The target is a DUF4160 domain-containing protein, possibly one domain of a longer chain. Its site combines short strands with neighboring loops, and the binder is a nanobody. All structures and binding outcomes here come from computer prediction; none is measured in an experiment.

Target sequence: MRVGAYKGYVISVFIRDEHCPPHVHVRGNGWDARFRFSFLDGDVELWDVEPERRQPPMAVLKEIRGAIMQRHYLARARRIWWEYLQTVCLENHSWDWEAREVLPGLLIQPGVYVIARARHDVVGQKTILNLVRAPGFVEIEL

Starting nanobody, numbered sequentially along the chain: DVQLVESGGGLVQPGGSLRLSCAASESSFRTDAMAWYRQGPGEQRELVAVITSSGNSNYADSVKGRFTISRDNAKNMVYLLMSNLRPEDTAVYYCNRDDGTPWGQGTQVTVSS

In silico complex, binder last:
């Protein structure tokens, strides 16, 4: 599914047999790059390029990263990923209530709550968390 | 709301084993983490184990290495295999998320010689 393009490079979310973390594919001339994105913030990271020997200059990859970080591209990437893959990739994570941050692992300790379910609110541009041992939910603005 | 029914408790000698079952009334249960809790006489309910929809799990320190939580999402079931049981494991056991979901009746486990 197409997210957009940057200087002729097509940016897509693949919707078949994809696994966490959330990511997009960018197809160039003879190469494919994967960039990780997040349902927690606007950060985007280069994951890899295949084949490595055909990797474009890092300056090109940094420009592409910046394009993906634009709000409308991220919103579209998140929408496609969520609608087709039905995960925000927060399995095996916990919420620190005081720090208001997501931590890796299923943590059984005071003030930290296992994430029972997580979803993406496309209209509201939020990530919604339901917690074990806490009523209600947590909203994370994106 | 999900309705949760616990079963499989009983009387067992120290060192024995039991397998508890939790049946959920709704298929939406398959997307959520679930937990086992226990409550001994005069005690507060405590978290014992937690399992995610994909099967990742963790345990309270008091039961690590002795208890195993598992799930069958196709049947909307969560299980707790309890091994090497001790008298202090005596409690009513409940499955829940403790997120406002109504509690079931629980299942009594008694470890006594």
């Amino acid at each position: 599914m197409r997210v957009g393009a940057y200087k002729g490079y097509v940016i897509s979310v693949f919707i078949r047999d994809e696994h966490c973390p959330p990511h997009v594919h960018v197809r160039g001339n003879g190469w494919d790059a994967r960039f990780r994105f997040s349902f927690l913030d606007g950060d985007v990271e280069l994951w890899d390029v295949e084949p490595e020997r055909r990797q474009p200059p890092m300056a090109v990859l940094k420009e592409i990263r910046g394009a993906i970080m634009q709000r409308h591209y991220l919103a579209r990437a998140r929408r496609i990923w969520w609608e087709y893959l039905q995960t925000v990739c927060l399995e095996n994570h916990s919420w620190d209530w005081e720090a208001r941050e997501v931590l890796p692992g299923l943590l059984i300790q005071p003030g930290v709550y296992v994430i029972a379910r997580a979803r993406h609110d496309v209209v509201g541009q939020k990530t919604i968390l339901n917690l074990v041992r806490a009523p209600g939910f947590v909203e994370i603005e994106l | 709301d999900v309705q949760l029914v616990e079963s499989g408790g009983g009387l067992v000698q120290p060192g024995g084993s039991l397998r508890l079952s939790c049946a959920a009334s709704e298929s939406s249960f398959r997307t959520d983490a679930m937990a086992w809790y226990r409550q001994g006489p005069g005690e507060q309910r405590e978290l014992v184990a937690v399992i995610t929809s994909s099967g990742n799990s963790n345990y309270a320190d008091s039961v690590k290495g002795r208890f195993t939580i598992s799930r069958d999402n196709a049947k909307n079931m969560v299980y707790l295999l309890m091994s090497n049981l001790r008298p202090e494991d005596t409690a009513v056991y409940y499955c829940n998320r403790d997120d406002g979901t109504p509690w079931g009746q629980g299942t009594q486990v008694t470890v006594s010689s």

In the starting model, the binder's CDR1 meets target A116 and R117, CDR2 lies against N92, L106, I108 and V114, and CDR3 runs along R133 and A134. Each trial mutates the reference, meaning the best design so far.

## Trial 1

How does S53→L/D99→N compare with the reference? Its predicted affinity is about the same, so the starting design stays.

In CDR2, S53 has no steady partner, and leucine only grazes target E91. In CDR3, D99 skims the target, whereas neutral asparagine rests on R133 and A134 and hydrogen-bonds to the A134 backbone. Binder L47, R97 and D98 lose contacts with R133, which may offset that gain.

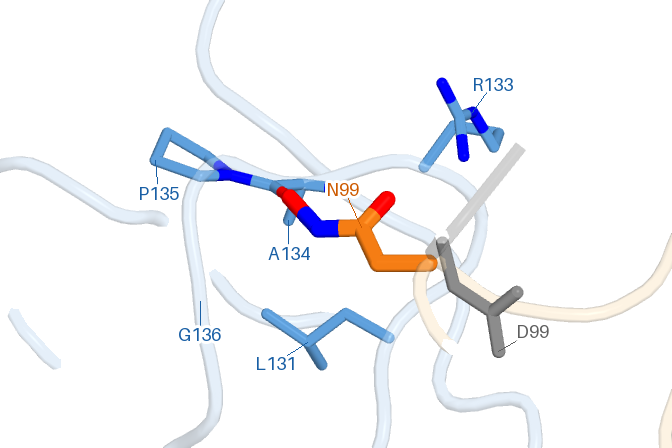
D99→N near target L131, R133 and A134, with the old side chain gray, the new one orange and target residues blue. These views use one predicted model apiece and draw its polar contacts as dashes; some don't hold up in repeat predictions, and the text doesn't count them.

## Trial 2

Does S54→H/N56→W cost us any binding? No, predicted binding holds, and the reference is unchanged.

Histidine leans on target E91, which serine only brushes. Tryptophan extends position 56's contact from N92 to E91 and L106. This part of CDR2 seems to have room for large rings, though the extra surface brings no clear benefit.

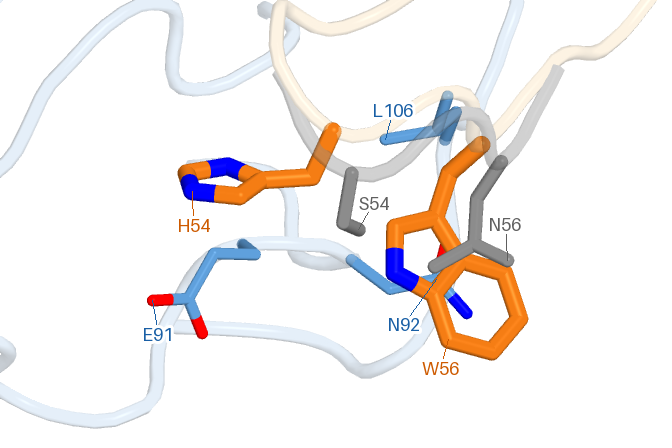
S54→H and N56→W beside target E91, N92 and L106.

## Trial 3

Does N58→D/D99→Y reduce binding? Yes, predicted binding drops sharply, and the pair is discarded.

The variant has no reliable pose. In the reference, CDR2's N58 hydrogen-bonds to the backbone of target L106. Aspartate cannot donate a hydrogen bond and would put charge beside a leucine, a plausible cause, although the bulky tyrosine at 99 could also contribute.

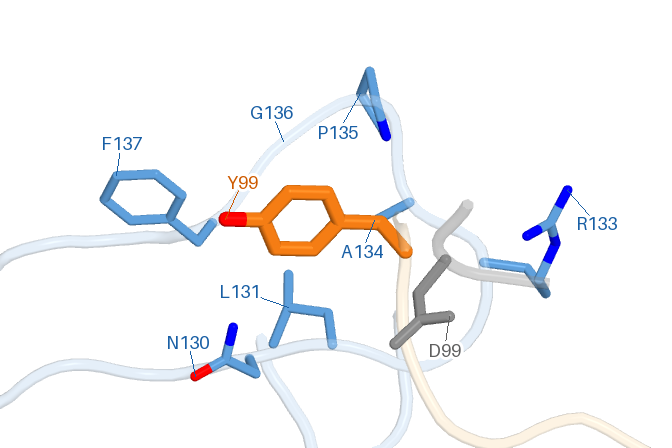
D99→Y with target residues including L131, R133 and A134.

## Trial 4

Where does N56→S/R97→W stand against the reference? It falls short in predicted affinity and is not kept.

Serine swaps packing against target N92 for a hydrogen bond. Tryptophan in CDR3 preserves position 97's backbone bond to R133. Binder N96 and W103 gain contact with R133, but L47 loses it and D98 lets go of both R133 and A134. The large ring may disturb the loop, but its effect is not isolated.

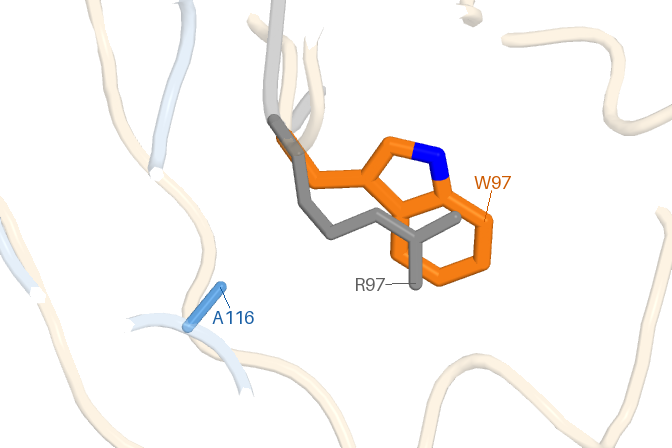
R97→W beside target A116.

## Trial 5

Is there a binding cost to Y59→M/D99→V? None is predicted; the two designs are about level, and the reference stays.

Methionine, like tyrosine, only grazes target I108 from CDR2. V99 bonds to R133 through its backbone, which needs no particular side chain. Binder D98 gives up its bond to A134 and gains a salt bridge to R117, so CDR3 appears to trade comparable contacts.

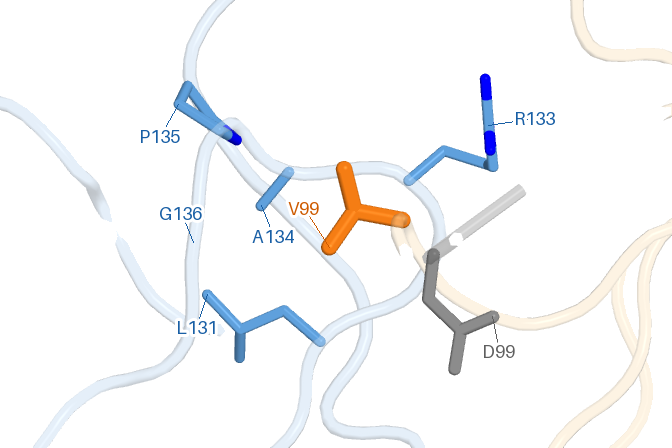
D99→V near target L131, R133 and A134.

## Trial 6

Does T52→S/D98→I weaken binding? Yes, by a large predicted margin, so neither mutation carries forward.

No dependable pose emerges. In the reference, CDR2's T52 touches target L106, while D98 lies against R133 and pairs backbones with A134. Serine removes only a methyl group. Isoleucine removes a negative charge near target arginines, making it the likelier culprit.

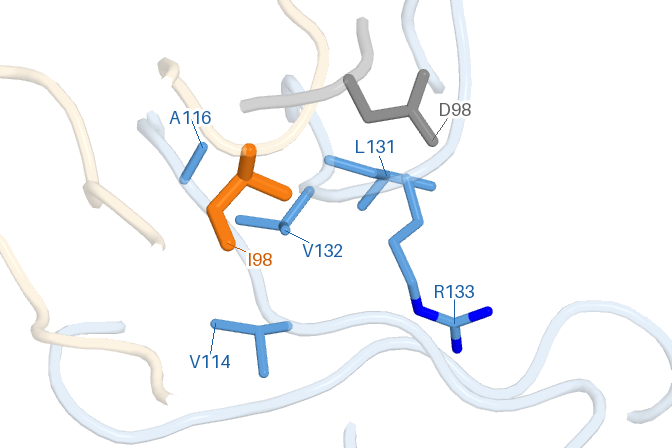
D98→I near target V114, A116 and R133, with the variant laid onto the earlier design's pose.

## Trial 7

How does A33→D/R97→E measure up? It falls far below the reference in predicted affinity and is dropped.

The model cannot place it with confidence. CDR1's A33 normally fits against target A116, backbone bonded to backbone, and aspartate may be too large and polar for that spot. Glutamate also reverses the charge at 97, so the cause remains ambiguous.

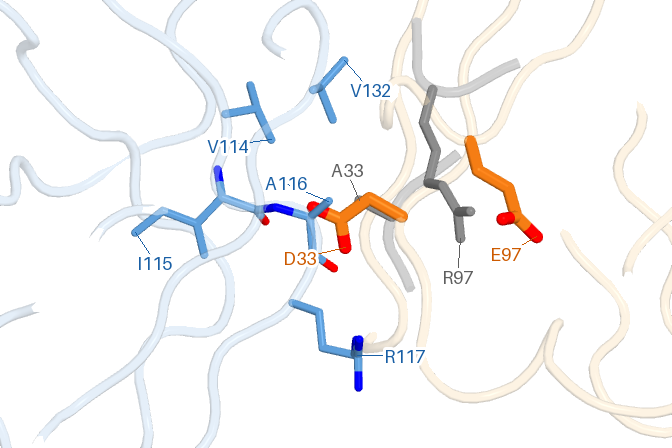
A33→D and R97→E near target V114, A116 and V132, with the variant laid onto the earlier design's pose.

## Trial 8

Does D32→Q/S54→D cost us anything? Yes, much of the predicted binding is lost, and the reference stands.

There is no trustworthy pose to inspect. Neutral glutamine cannot make the salt bridge that CDR1's D32 forms with target R117, and aspartate at 54 brings negative charge toward target E91. Either change could matter.

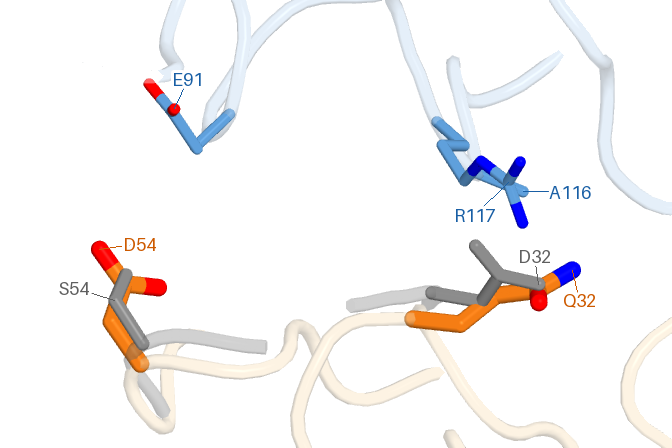
D32→Q and S54→D with target E91, A116 and R117.

## Trial 9

Does T31→S/S57→L reduce binding? Yes, the predicted reduction is large, and both mutations are set aside.

In CDR1, serine loses threonine's faint contact with target A116 and R117. In CDR2, leucine skims L106 just as serine does. These small differences explain little. Farther away, framework Y37 and L47 gain contacts with target R133 and V132, while R97 and D98 lose their backbone bonds to R133 and A134, suggesting a shifted fit.

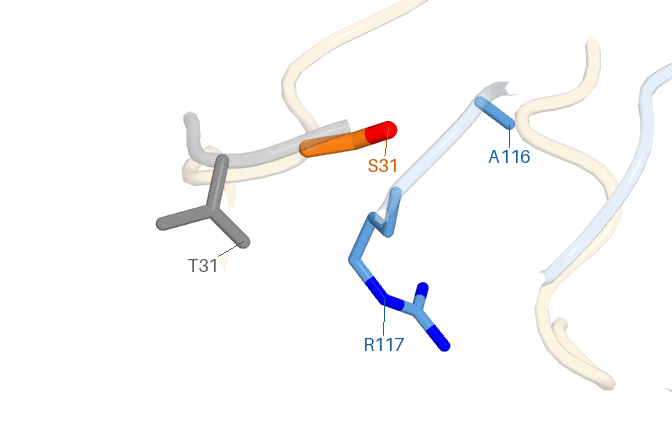
T31→S beside target A116 and R117.

## Trial 10

How does N56→F/N58→K fare against the reference? Its predicted affinity is far lower, and it is not kept.

No convincing pose remains. Phenylalanine replaces the asparagine against target N92, but the larger tryptophan is tolerated there in trial 2. Suspicion therefore falls on lysine, which may be too long and charged to reproduce N58's fit against target L106.

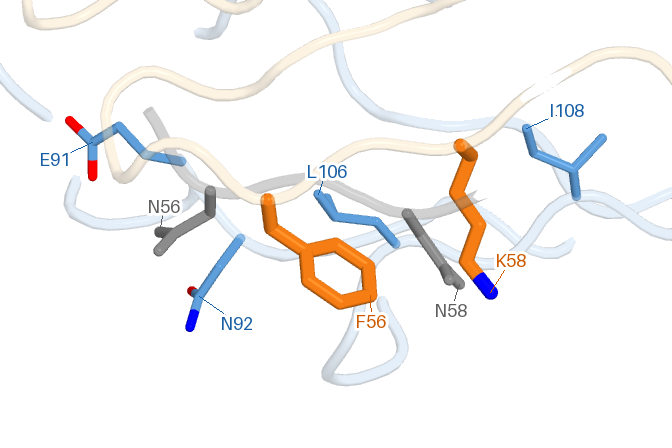
N56→F and N58→K near target E91, N92, L106 and I108.

## Trial 11

Do we give up any binding with S54→G/D98→Q? Yes, a great deal in the prediction, so the reference stays.

The pose is too uncertain to read. Glycine removes a side chain that only brushes target E91, though it may loosen CDR2. Glutamine keeps position 98 polar but lengthens and neutralizes it beside R133. Together with trial 6, this suggests a preference for aspartate.

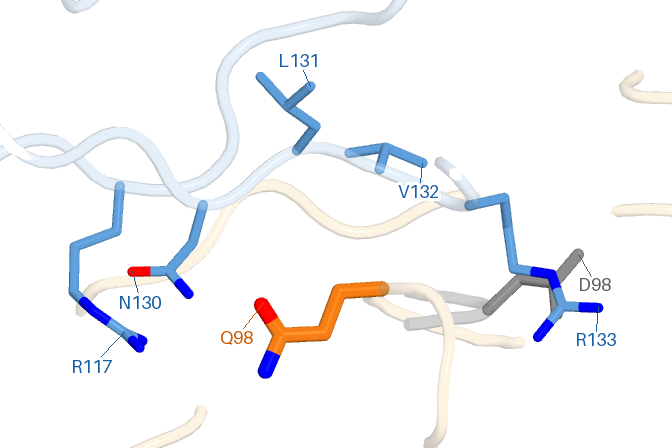
D98→Q near target R117, N130 and R133.

## Trial 12

Does D32→Y/S53→E lower binding? No, predicted binding increases, and this variant becomes the reference.

Tyrosine replaces the salt bridge to target R117 with a hydrogen bond and spreads across A116, R117 and N130. That broader contact may compensate for the lost charge. Glutamate puts previously unengaged position 53 near target E91, a like-charge pairing that would ordinarily repel. Binder W103 meets R133 as L47, R97 and D98 lose contacts there. Neither mutation can be credited alone.

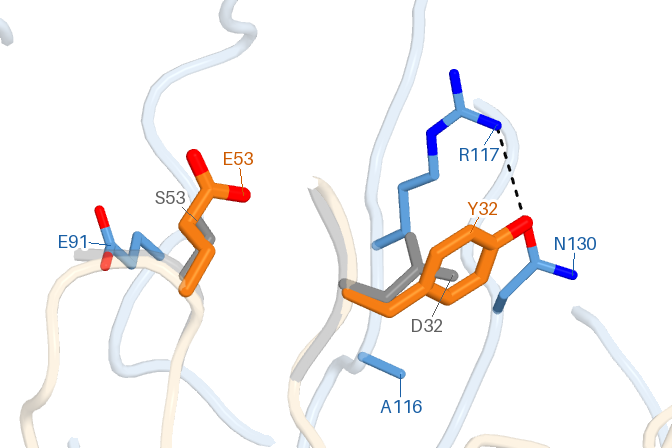
D32→Y and S53→E with target E91, A116, R117 and N130.

## Trial 13

How does T52→N/N58→L compare with the new reference? It falls far short in predicted affinity and is discarded.

It yields no credible pose. In the reference, T52 hydrogen-bonds to target E91 and touches L106, a fit asparagine may upset. Leucine at 58 cannot bond to the L106 backbone through its side chain. Every replacement of N58 has accompanied a large predicted loss, though always with another mutation.

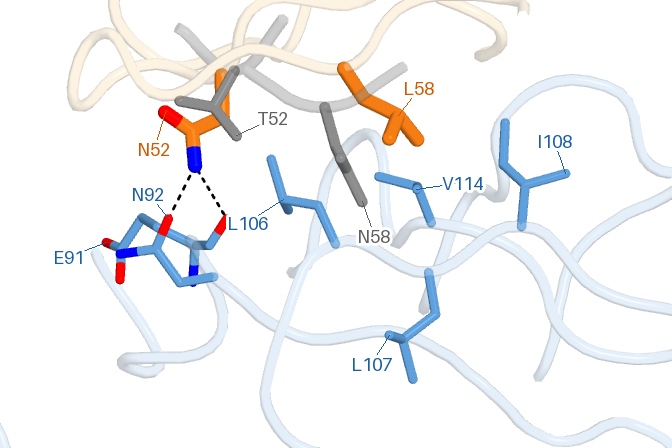
T52→N and N58→L near target E91, N92, L106 and I108.

## Trial 14

Does T52→S/R97→G cost us binding? No, it gains predicted binding, and both mutations join the reference.

Serine still touches target E91 and L106 but moves its hydrogen bond from E91 to N92. R97 only skims the target in the outgoing reference, so glycine sacrifices little and may let CDR3 settle. Binder Y32 also trades its R117 bond for bonds to target T87 and the backbones of V88 and C89. The credit cannot be divided, but serine's presence here points further toward D98→I in trial 6.

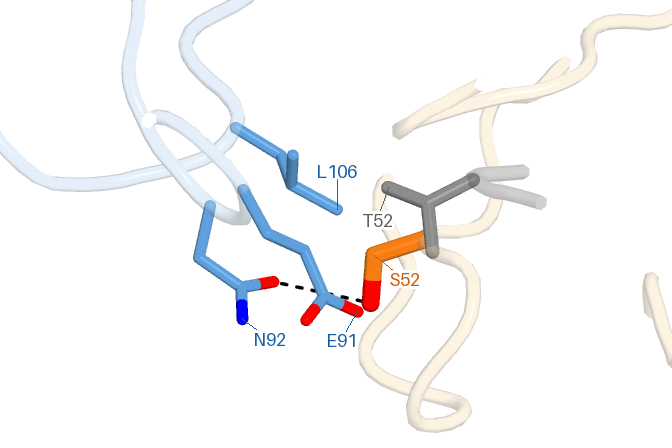
T52→S beside target E91, N92 and L106.

## Trial 15

Does S57→T/D99→S reduce binding? Yes, predicted binding declines, and the reference is retained.

Threonine, like serine, only grazes target L106. S99 engages more closely than aspartate, with backbone bonds to L131 and R133, while binder Y32 loses its bonds to T87, V88 and C89. The contacts give no clear explanation. Since position 99 tolerates other changes, extra bulk at 57 is a possible cause, consistent with trial 9.

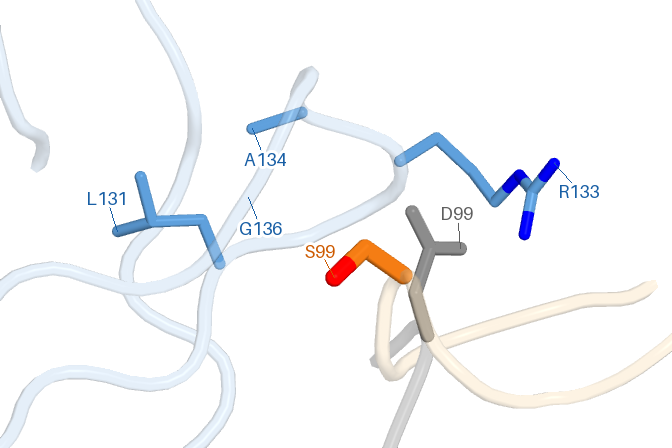
D99→S near target L131, R133 and A134.

## Trial 16

Where does T31→R/Y32→D stand in affinity? It is predicted to outperform the reference, and takes its place.

Arginine only brushes target A116, whereas threonine rests on R117. The returning aspartate gives up tyrosine's broad contacts, around target T87 to E91 and I115 to A118, for packing on A116 and R117 and a salt bridge to R117. Binder G97 also pairs backbones with R133. Charge pairing and a better seated CDR3 may outweigh the lost surface, though the mutations are not tested separately.

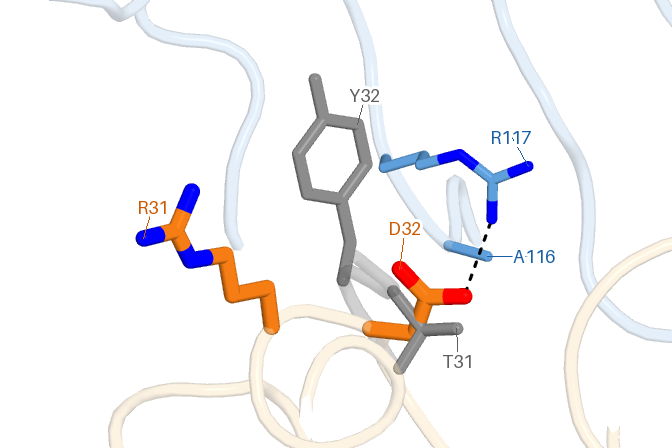
T31→R and Y32→D beside target A116 and R117, with the old binder laid onto the new pose.

## Trial 17

Does E53→D/D99→G cost us anything? No, predicted binding holds about level, so the reference stays.

The shorter acid at 53 is no longer close to target E91 and has no steady partner. Glycine loses D99's hydrogen bond to N130 and its packing on G136 and F137, but keeps the backbone pairing with L131. Binder D98 takes over at N130, perhaps making up the difference.

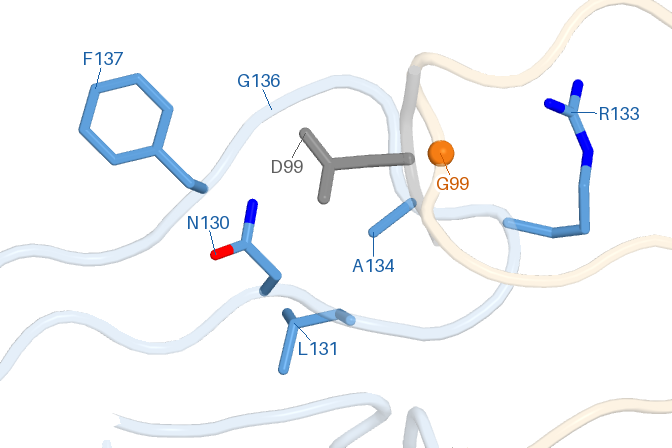
D99→G near target N130, L131, G136 and F137.

## The resulting design

The best design comes from trial 16. It carries T31→R/T52→S/S53→E/R97→G, with D32 restored, and is predicted to bind far better than the start, through a confidently modelled interface.

Final sequence: DVQLVESGGGLVQPGGSLRLSCAASESSFRRDAMAWYRQGPGEQRELVAVISESGNSNYADSVKGRFTISRDNAKNMVYLLMSNLRPEDTAVYYCNGDDGTPWGQGTQVTVSS

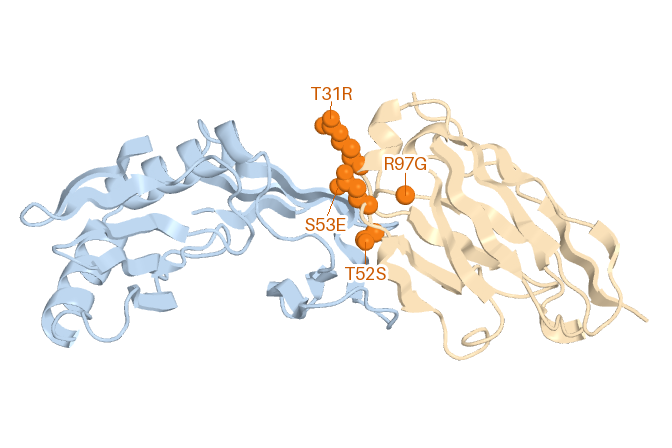
The whole final complex, with the target pale blue, the binder pale orange and side chains that differ from the start as orange spheres.

## What this target wants

Because every trial pairs mutations, preferences at single positions are inferences. The predictions favor aspartates at binder positions 32 and 98, both forming salt bridges to target R117, although tyrosine is also workable at 32. They favor a small A33 against target A116, and backbone pairing from G97 and D99 to target R133 and L131. Binder Y37, N96 and W103 pack against R133.

Across the rest of the site, they favor hydrophobic L47 and V50 against target I108, with V50 also covering V114, and N58 bonded to the L106 backbone. Small polar side chains at 52, 54 and 56 suit target E91 and N92, though rings can fit at 54 and 56. Positions 53 and 99 accept several kinds of side chain, and R31 has no clear role in the contacts.

The predictions argue against replacing N58 or D98, putting charge at 33, enlarging S57, or placing tryptophan or glutamate at 97. They favor well-placed charges and backbone hydrogen bonds over simply adding contact surface.